A binder at this site faces a mixed chemical surface, where the positive charges of lysine and arginine lie beside exposed aromatic and aliphatic groups. The target is the archaeal 50S ribosomal protein L30e, and the binder is an antibody Fv. All structures and binding changes described here come from computation, and none from laboratory measurement.

Target sequence: MVDVGRVLKTTLRDGKVVIGLKKVRNAINEGSAKMVVIARNCPQREKLQKAISDKGVSCYEYPGTGVDLGYICGKPFSISTFAVIDAGGTDILKLAKKKII

Starting design: VH: QVQLVQSGAEVKKPGSSVKVSCKASGYTFTDHPIHWVRQAPGQGLEWIGVIDPKFDETAYNQKFKGRATITADKSTSTAYMELSSLRSEDTAVYYCARDLDDPDEPLFIMDVWGQGTLVTVSS VL: QIQLTQSPSSLSASVGDRVTITCSASSSVRYIYWYQQKPGKAPKAWIYKTSNLMSGVPSRFSGSGSGTDYTLTISSLQPEDFATYYCQQLSNNQYTFGGGTKVEIK

In silico complex, binder last:
């Protein structure tokens, strides 16, 4: 059983990750994003989801708000979205709802 | 040995700014957020804000928004807190403190504290 | 922003007494955290996530509560326990501390 909170938290610690809408969009456009995590209330959510889909990037939709996502990741700030560049040995890529492979 | 060492005491005039440094050692600086907390003489603890050095992300106590700026220099493992437009009620001991990180779960407790920096604001 | 009200603000007690300190939140919080501070020193982390003792904290300390009402209890007060205790919470990226409870020798 995958512990979502632990997987998210350890990926931010051990993996290569960028946080925030601008950085995530850049990572998608550059082709470096392997997966994107999106909070329920992420700004410009529909536009971001289209960019993810257009590039064939995996996506995990976190059911909580950015405050909740930050909290479960062990961060004292909100996380609206983050992109995984390198999973760092975690199982985060297994969280993807709609994957291609 | 995990340690946070702060810059020395400062005496400032009203309207000026102060910048306090907090040098971390004994752990990977980017693995832990750094908080700033102050304590006026004879008073309780007051949270100022926090920085995550890995992501350069901050959060501030709304009371200090616009006056406090928290930064970090990864190359020197040093966090900074700058407070502008100083008033006499800003006289306090300013602490930096490390947020405890646990691989299994979020803890959100300040486990290691600096020695404190007395900032005195007087005309 | 959630306010934490500690009661009492100070108390006098004898060695061996049972001491209970309360921390009341203005609205429900996930957890309460406790710090011990001795005069002239930085605070020390004491209890995390309401009831978990930090390493090295004596077992005479306990924390409990839920929702808005939390307590720190010392079952048999020792000389080294005379200090000020602060509760703390994190909600909506805002850390807040209670006003503190000073435990003094009677």
């Amino acid at each position: 059983m995958v512990d979502v909170g632990r997987v998210l938290k350890t990926t931010l610690r051990d993996g290569k990750v960028v946080i925030g809408l601008k950085k995530v969009r850049n990572a998608i456009n550059e082709g470096s994003a392997k997966m994107v995590v999106i909070a329920r209330n992420c700004p410009q959510r529909e536009k971001l989801q289209k960019a993810i889909s257009d590039k064939g990037v995996s996506c995990y939709e976190y059911p909580g708000t950015g405050v909740d996502l930050g909290y479960i990741c062990g961060k004292p700030f909100s996380i609206s979205t983050f992109a995984v560049i390198d999973a760092g040995g975690t199982d985060i890529l297994k969280l993807a709802k709609k994957k291609i492979i | 040995q995990v340690q946070l060492v702060q810059s020395g005491a400062e005496v400032k005039k009203p309207g000026s700014s102060v910048k306090v440094s907090c040098k971390a050692s004994g752990y990977t600086f980017t693995d832990h957020p750094i908080h700033w907390v102050r304590q006026a003489p004879g008073q309780g603890l007051e949270w100022i804000g926090v920085i995550d050095p890995k992501f350069d992300e901050t959060a501030y106590n709304q009371k200090f928004k616009g006056r406090a700026t928290i930064t970090a220099d990864k190359s020197t493992s040093t966090a900074y807190m700058e407070l502008s437009s100083l008033r006499s009620e800003d006289t306090a001991v300013y602490y930096c403190a490390r947020d405890l990180d646990d691989p299994d779960e979020p803890l959100f407790i300040m486990d290691v504290w600096g020695q404190g920096t007395l900032v005195t604001v007087s005309s | 922003q959630i306010q934490l009200t500690q009661s009492p603000s100070s108390l006098s007690a004898s060695v061996g007494d049972r001491v209970t300190i309360t921390c009341s939140a203005s609205s429900s919080v996930r957890y309460i955290y406790w710090y011990q501070q001795k005069p002239g020193k930085a605070p020390k982390a004491w209890i995390y996530k309401t009831s978990n003792l930090m390493s090295g904290v004596p077992s005479r300390f306990s924390g409990s509560g839920s929702g808005t009402d939390y307590t720190l209890t010392i079952s048999s007060l020792q000389p080294e326990d005379f200090a000020t205790y602060y509760c703390q919470q994190l909600s909506n990226n805002q850390y807040t501390f209670g006003g503190g409870t000073k435990v003094e020798i009677k």

Numbering is sequential along each chain. Binder residues are labelled VH or VL, and unlabelled residues belong to the target. Initially, CDR-H3 reaches the helical residues Arg6, Lys9 and Tyr71, CDR-H2 covers Leu12, Val17 and Ile19, and both chains meet the target loop from Gly74 to Ser78. Each variant is made from and compared with the parent, the best design so far.

The first swap, VH D104W, replaces a CDR-H3 aspartate that forms a salt bridge with Arg6. Predicted binding is essentially unchanged, and the parent stays. The tryptophan lies against Arg6, while VH Pro106 loses contact with Lys9. The new packing may roughly offset what is lost.

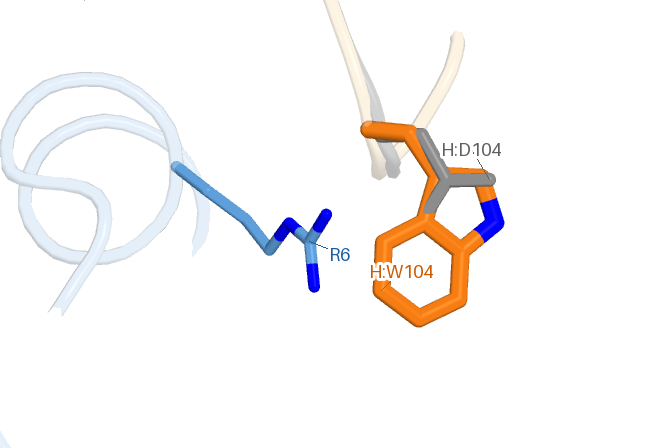
VH D104W beside Arg6, with the old side chain in gray, the new one in orange and the target in blue. Only one of the repeated predictions is pictured each time, with dashes for its possible hydrogen bonds; the text goes by what most predictions agree on, which may be fewer bonds.

VH D104S exchanges the same Arg6-paired aspartate for serine. Computed binding goes up, and this variant becomes the parent. Serine only grazes Arg6, so the salt bridge appears dispensable. A small, neutral residue may suit this loop, although the contacts do not explain the gain.

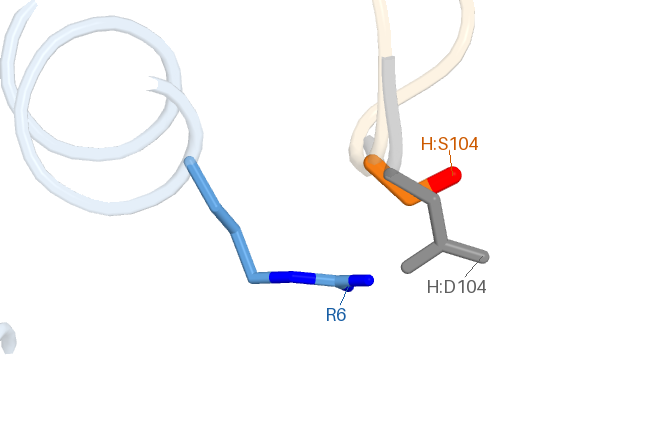
VH D104S beside Arg6.

VH A59Y/P106N is combined with VL N92S. In the parent, VH Pro106 of CDR-H3 rests against Lys9, Ile72 and Gly74, whereas VH Ala59 of CDR-H2 and VL Asn92 of CDR-L3 just brush Pro76 and Val67, respectively. The combination is predicted to be very harmful and is dropped. The variant cannot be placed reliably on the target. Losing the proline's packing and rigidity is a plausible cause, but the swaps are not tested separately.

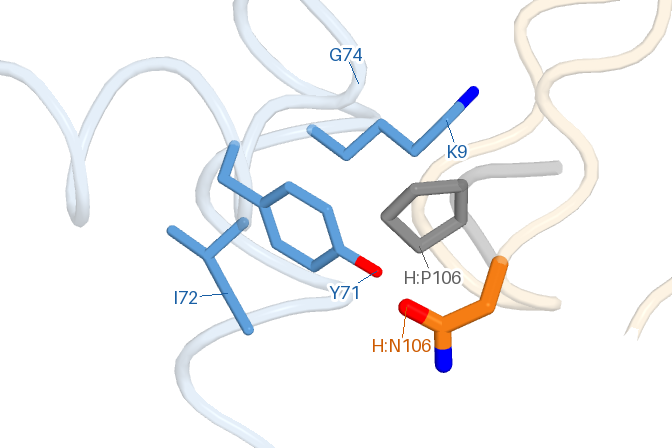
VH P106N, overlaid on the parent's pose, with Lys9, Tyr71, Ile72 and Gly74.

VH D99L alters a CDR-H3 aspartate that has no consistent contact with the target. The swap is predicted to boost binding and is carried forward. Leucine packs against Pro76, although VH Pro106 loses Gly74 and VH Phe108 loses Lys75. A hydrocarbon side chain is probably a better neighbour than a carboxylate for the target's nonpolar proline ring.

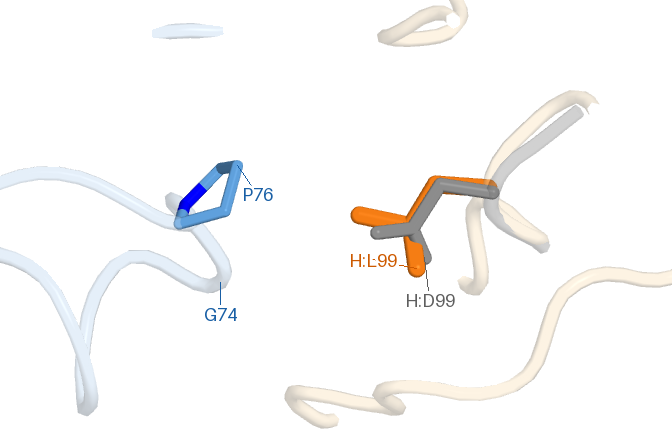
VH D99L with Gly74 and Pro76.

In CDR-L1, VL R30W replaces an arginine that lies along Tyr71 in the current parent. Computed binding goes down sharply, so the arginine is retained. Despite its large ring system, tryptophan scarcely meets Tyr71, suggesting that its rigid bulk fits poorly here.

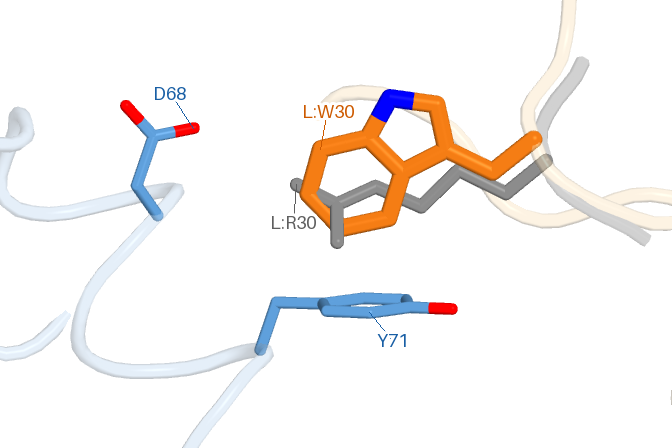
VL R30W with Asp68 and Tyr71.

VH P106A removes the ring of the CDR-H3 proline, which now packs against Ile72. This variant is predicted to bind far more weakly and is set aside. No dependable bound arrangement emerges. Because this swap is made alone, it points to the proline itself, whose constrained backbone may hold the loop in shape.

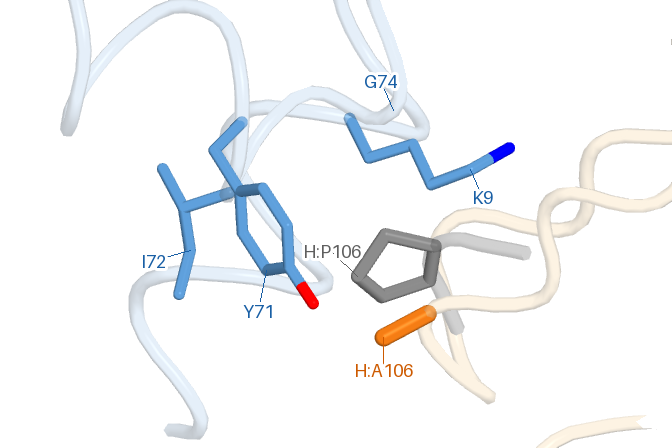
VH P106A, overlaid on the parent's pose, with Lys9, Tyr71, Ile72 and Gly74.

VH L107I shifts the branch point of a CDR-H3 side chain that makes no lasting target contact. The swap is predicted to be harmless but offers no clear gain, and leucine stays. Isoleucine also fails to engage the target, which probably explains the tolerance, though neighbouring VH Phe108 regains contact with Lys75.

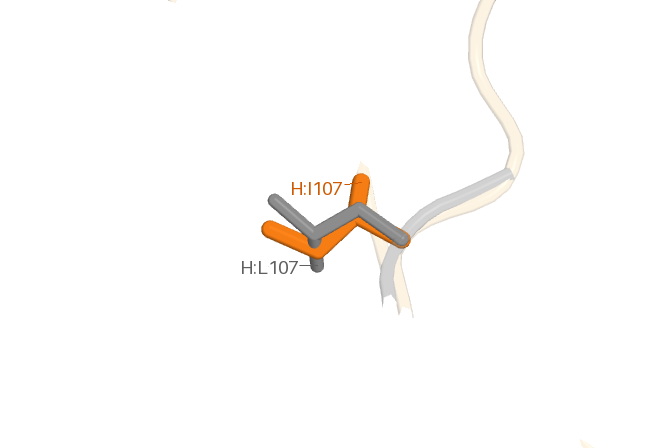
VH L107I, with no target residue near enough to be drawn.

VH F108K puts lysine in place of the CDR-H3 phenylalanine that sits against Tyr71 and Gly74. Predicted binding is greatly reduced, and the parent is kept. The modelled complex is too uncertain for contacts to be assigned. A flexible, charged chain is probably a poor substitute for a flat nonpolar ring against tyrosine and the exposed glycine backbone.

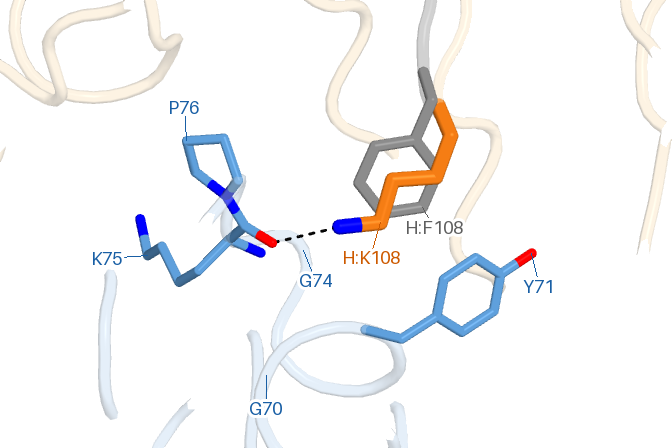
VH F108K with Gly70, Tyr71, Gly74, Lys75 and Pro76.

In CDR-H1, VH H35Y enlarges a histidine that only skims Pro76. Computed binding holds about level, and the swap is not adopted. Tyrosine makes similarly marginal contact, while VH Phe108 picks up Lys75. The position seems peripheral with either ring.

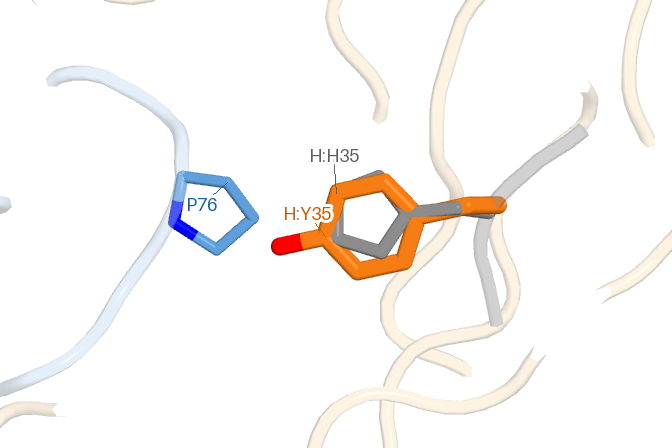
VH H35Y beside Pro76.

The next variant joins VH E57L/I109L with VL L90F. Beforehand, VH Glu57 in CDR-H2 contacts Phe77, VL Leu90 in CDR-L3 contacts Tyr71, and VH Ile109 in CDR-H3 has no regular target partner. Together the swaps are predicted to be helpful, and all three enter the parent. VH Leu57 now spans Ile19 and Phe77, and VL Phe90 spans Tyr71 and Pro76. VH Leu109 remains unengaged, and VH Phe55 loses Lys75. Broader nonpolar coverage is the likely benefit, but no single swap can be credited.

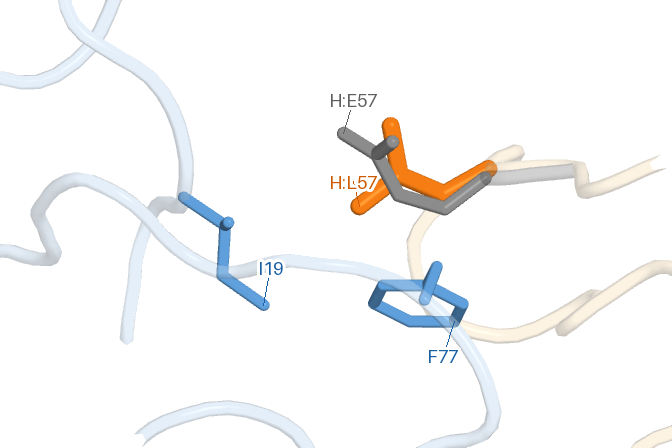
VH E57L with Ile19 and Phe77.

VL R30S shortens the CDR-L1 arginine that rests on Tyr71. Predicted binding is about the same, leaving the parent in place. Serine hardly reaches Tyr71, so this contact seems expendable. The earlier tryptophan penalty may therefore reflect bulk, although the parent has changed in between.

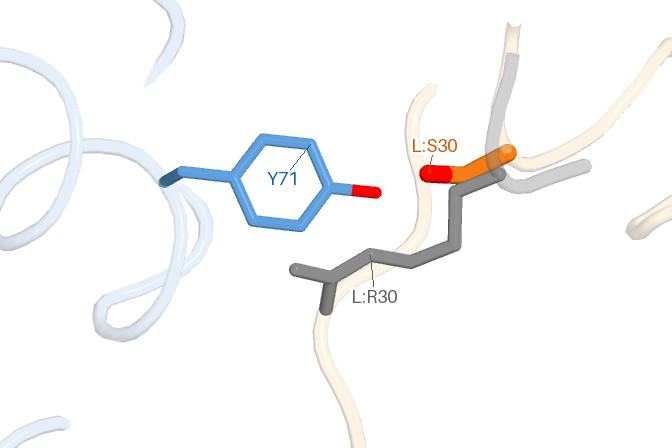
VL R30S beside Tyr71.

VH K54S/S104Y/F108D alters CDR-H2 and CDR-H3 together. In the parent, VH Lys54 hydrogen-bonds to the backbone of Leu12 and Arg13, VH Ser104 grazes Arg6, and VH Phe108 covers Tyr71 and Gly74. The set is predicted to diminish binding severely and is discarded. VH Ser54 loses the hydrogen bonding and VH Asp108 keeps only faint contact with Tyr71, while VH Tyr104 packs against Arg6 and VH Phe55 regains Lys75. Given the result for VH F108K, trading that ring for a charge is the leading suspect, though the other swaps may contribute.

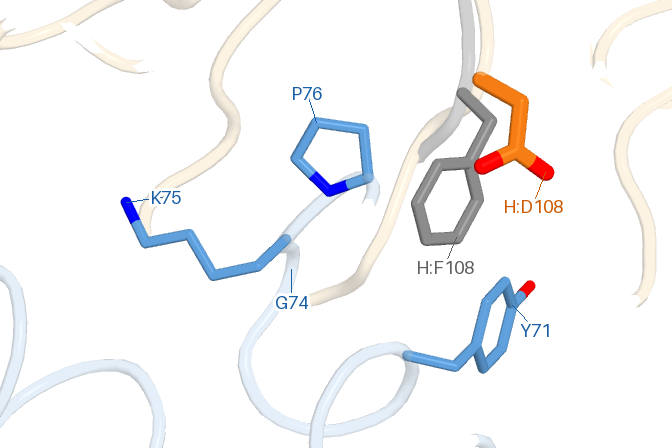
VH F108D with Tyr71, Gly74, Lys75 and Pro76.

VH K54F changes only the lysine that bonds to the Leu12 and Arg13 backbone. There is little change in computed binding, and lysine is kept. Phenylalanine finds no stable target contact, and adjacent VH Phe55 trades Leu12 for Lys75. The hydrogen bonding thus appears to add little, perhaps because water can satisfy the same backbone groups.

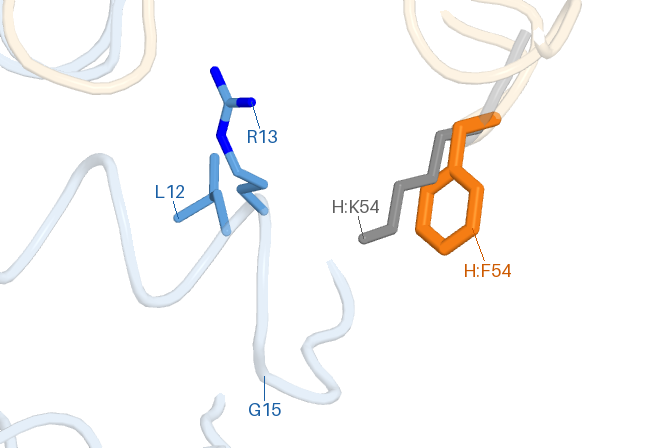
VH K54F with Leu12, Arg13 and Gly15.

VL R30V substitutes a compact, branched side chain for the arginine against Tyr71. It is predicted to be harmless, with no advantage that would displace the parent. Like serine, valine makes only glancing contact with Tyr71, supporting the inference that smaller residues are tolerated here whether polar or not.

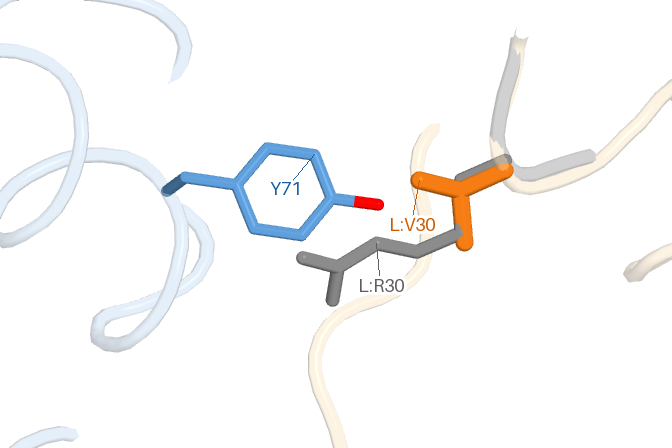
VL R30V beside Tyr71.

VH L57R introduces a positive charge where the CDR-H2 leucine meets Ile19 and Phe77. The variant is predicted to bind about as tightly as the parent, which is retained. Arginine preserves both contacts and adds a hydrogen bond to the Ser78 backbone, while VH Phe55 regains Lys75. Its aliphatic stem probably stands in for leucine, and the cost of partly burying a charge may cancel the new bond.

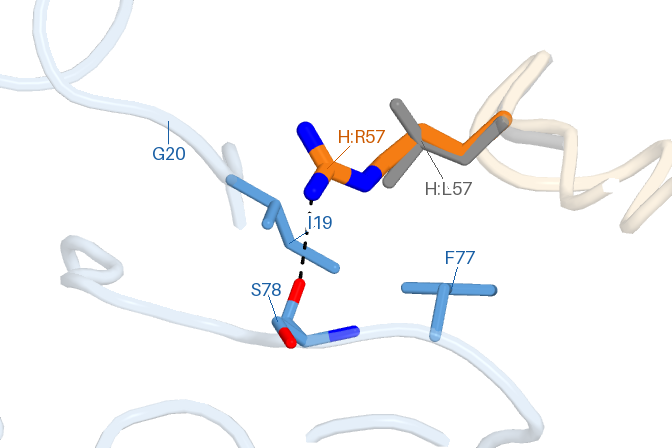
VH L57R with Ile19, Gly20, Phe77 and Ser78.

The best design overall carries VH E57L/D99L/D104S/I109L and VL L90F, and it is predicted to bind far more tightly than the start, with a confidently modelled interface.

Final design: VH: QVQLVQSGAEVKKPGSSVKVSCKASGYTFTDHPIHWVRQAPGQGLEWIGVIDPKFDLTAYNQKFKGRATITADKSTSTAYMELSSLRSEDTAVYYCARLLDDPSEPLFLMDVWGQGTLVTVSS VL: QIQLTQSPSSLSASVGDRVTITCSASSSVRYIYWYQQKPGKAPKAWIYKTSNLMSGVPSRFSGSGSGTDYTLTISSLQPEDFATYYCQQFSNNQYTFGGGTKVEIK

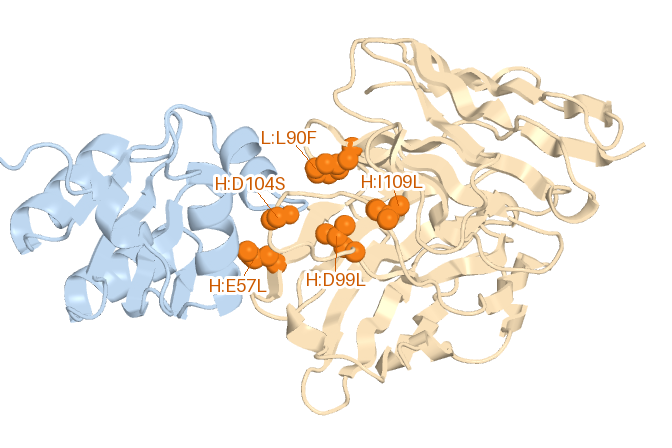
The whole final complex, with the target in pale blue, the binder in pale orange and side chains that differ from the start as orange spheres.

The predictions favor a binder that covers Tyr71 and the loop from Gly74 to Phe77 with nonpolar side chains. The clearest requirements are the aromatic ring of VH Phe108, against Tyr71 and Gly74, and VH Pro106, which also meets Tyr71 in the final model. Pro76 favors leucine over aspartate at VH 99, alongside VH Pro33, VH Val50 and VL Tyr95. VL Phe90 and VH Leu57 extend this coverage, though their benefit is seen only within a combined variant, and arginine serves about equally well at VH 57. VH Phe55 covers Leu12, Val17 and Ile19.

Salt bridges from VH Asp52 to Lys75 and VH Asp101 to Lys9 persist, as does a hydrogen bond from VL Asn93 to Ser78, but no swap tests them. Other polar contacts appear optional: VH 104 does better with serine than with a salt bridge to Arg6, and VH 54 can give up its hydrogen bonding. The changes to avoid, according to the predictions, are a charge at VH 108, removal of the proline at VH 106, and a bulky tryptophan at VL 30.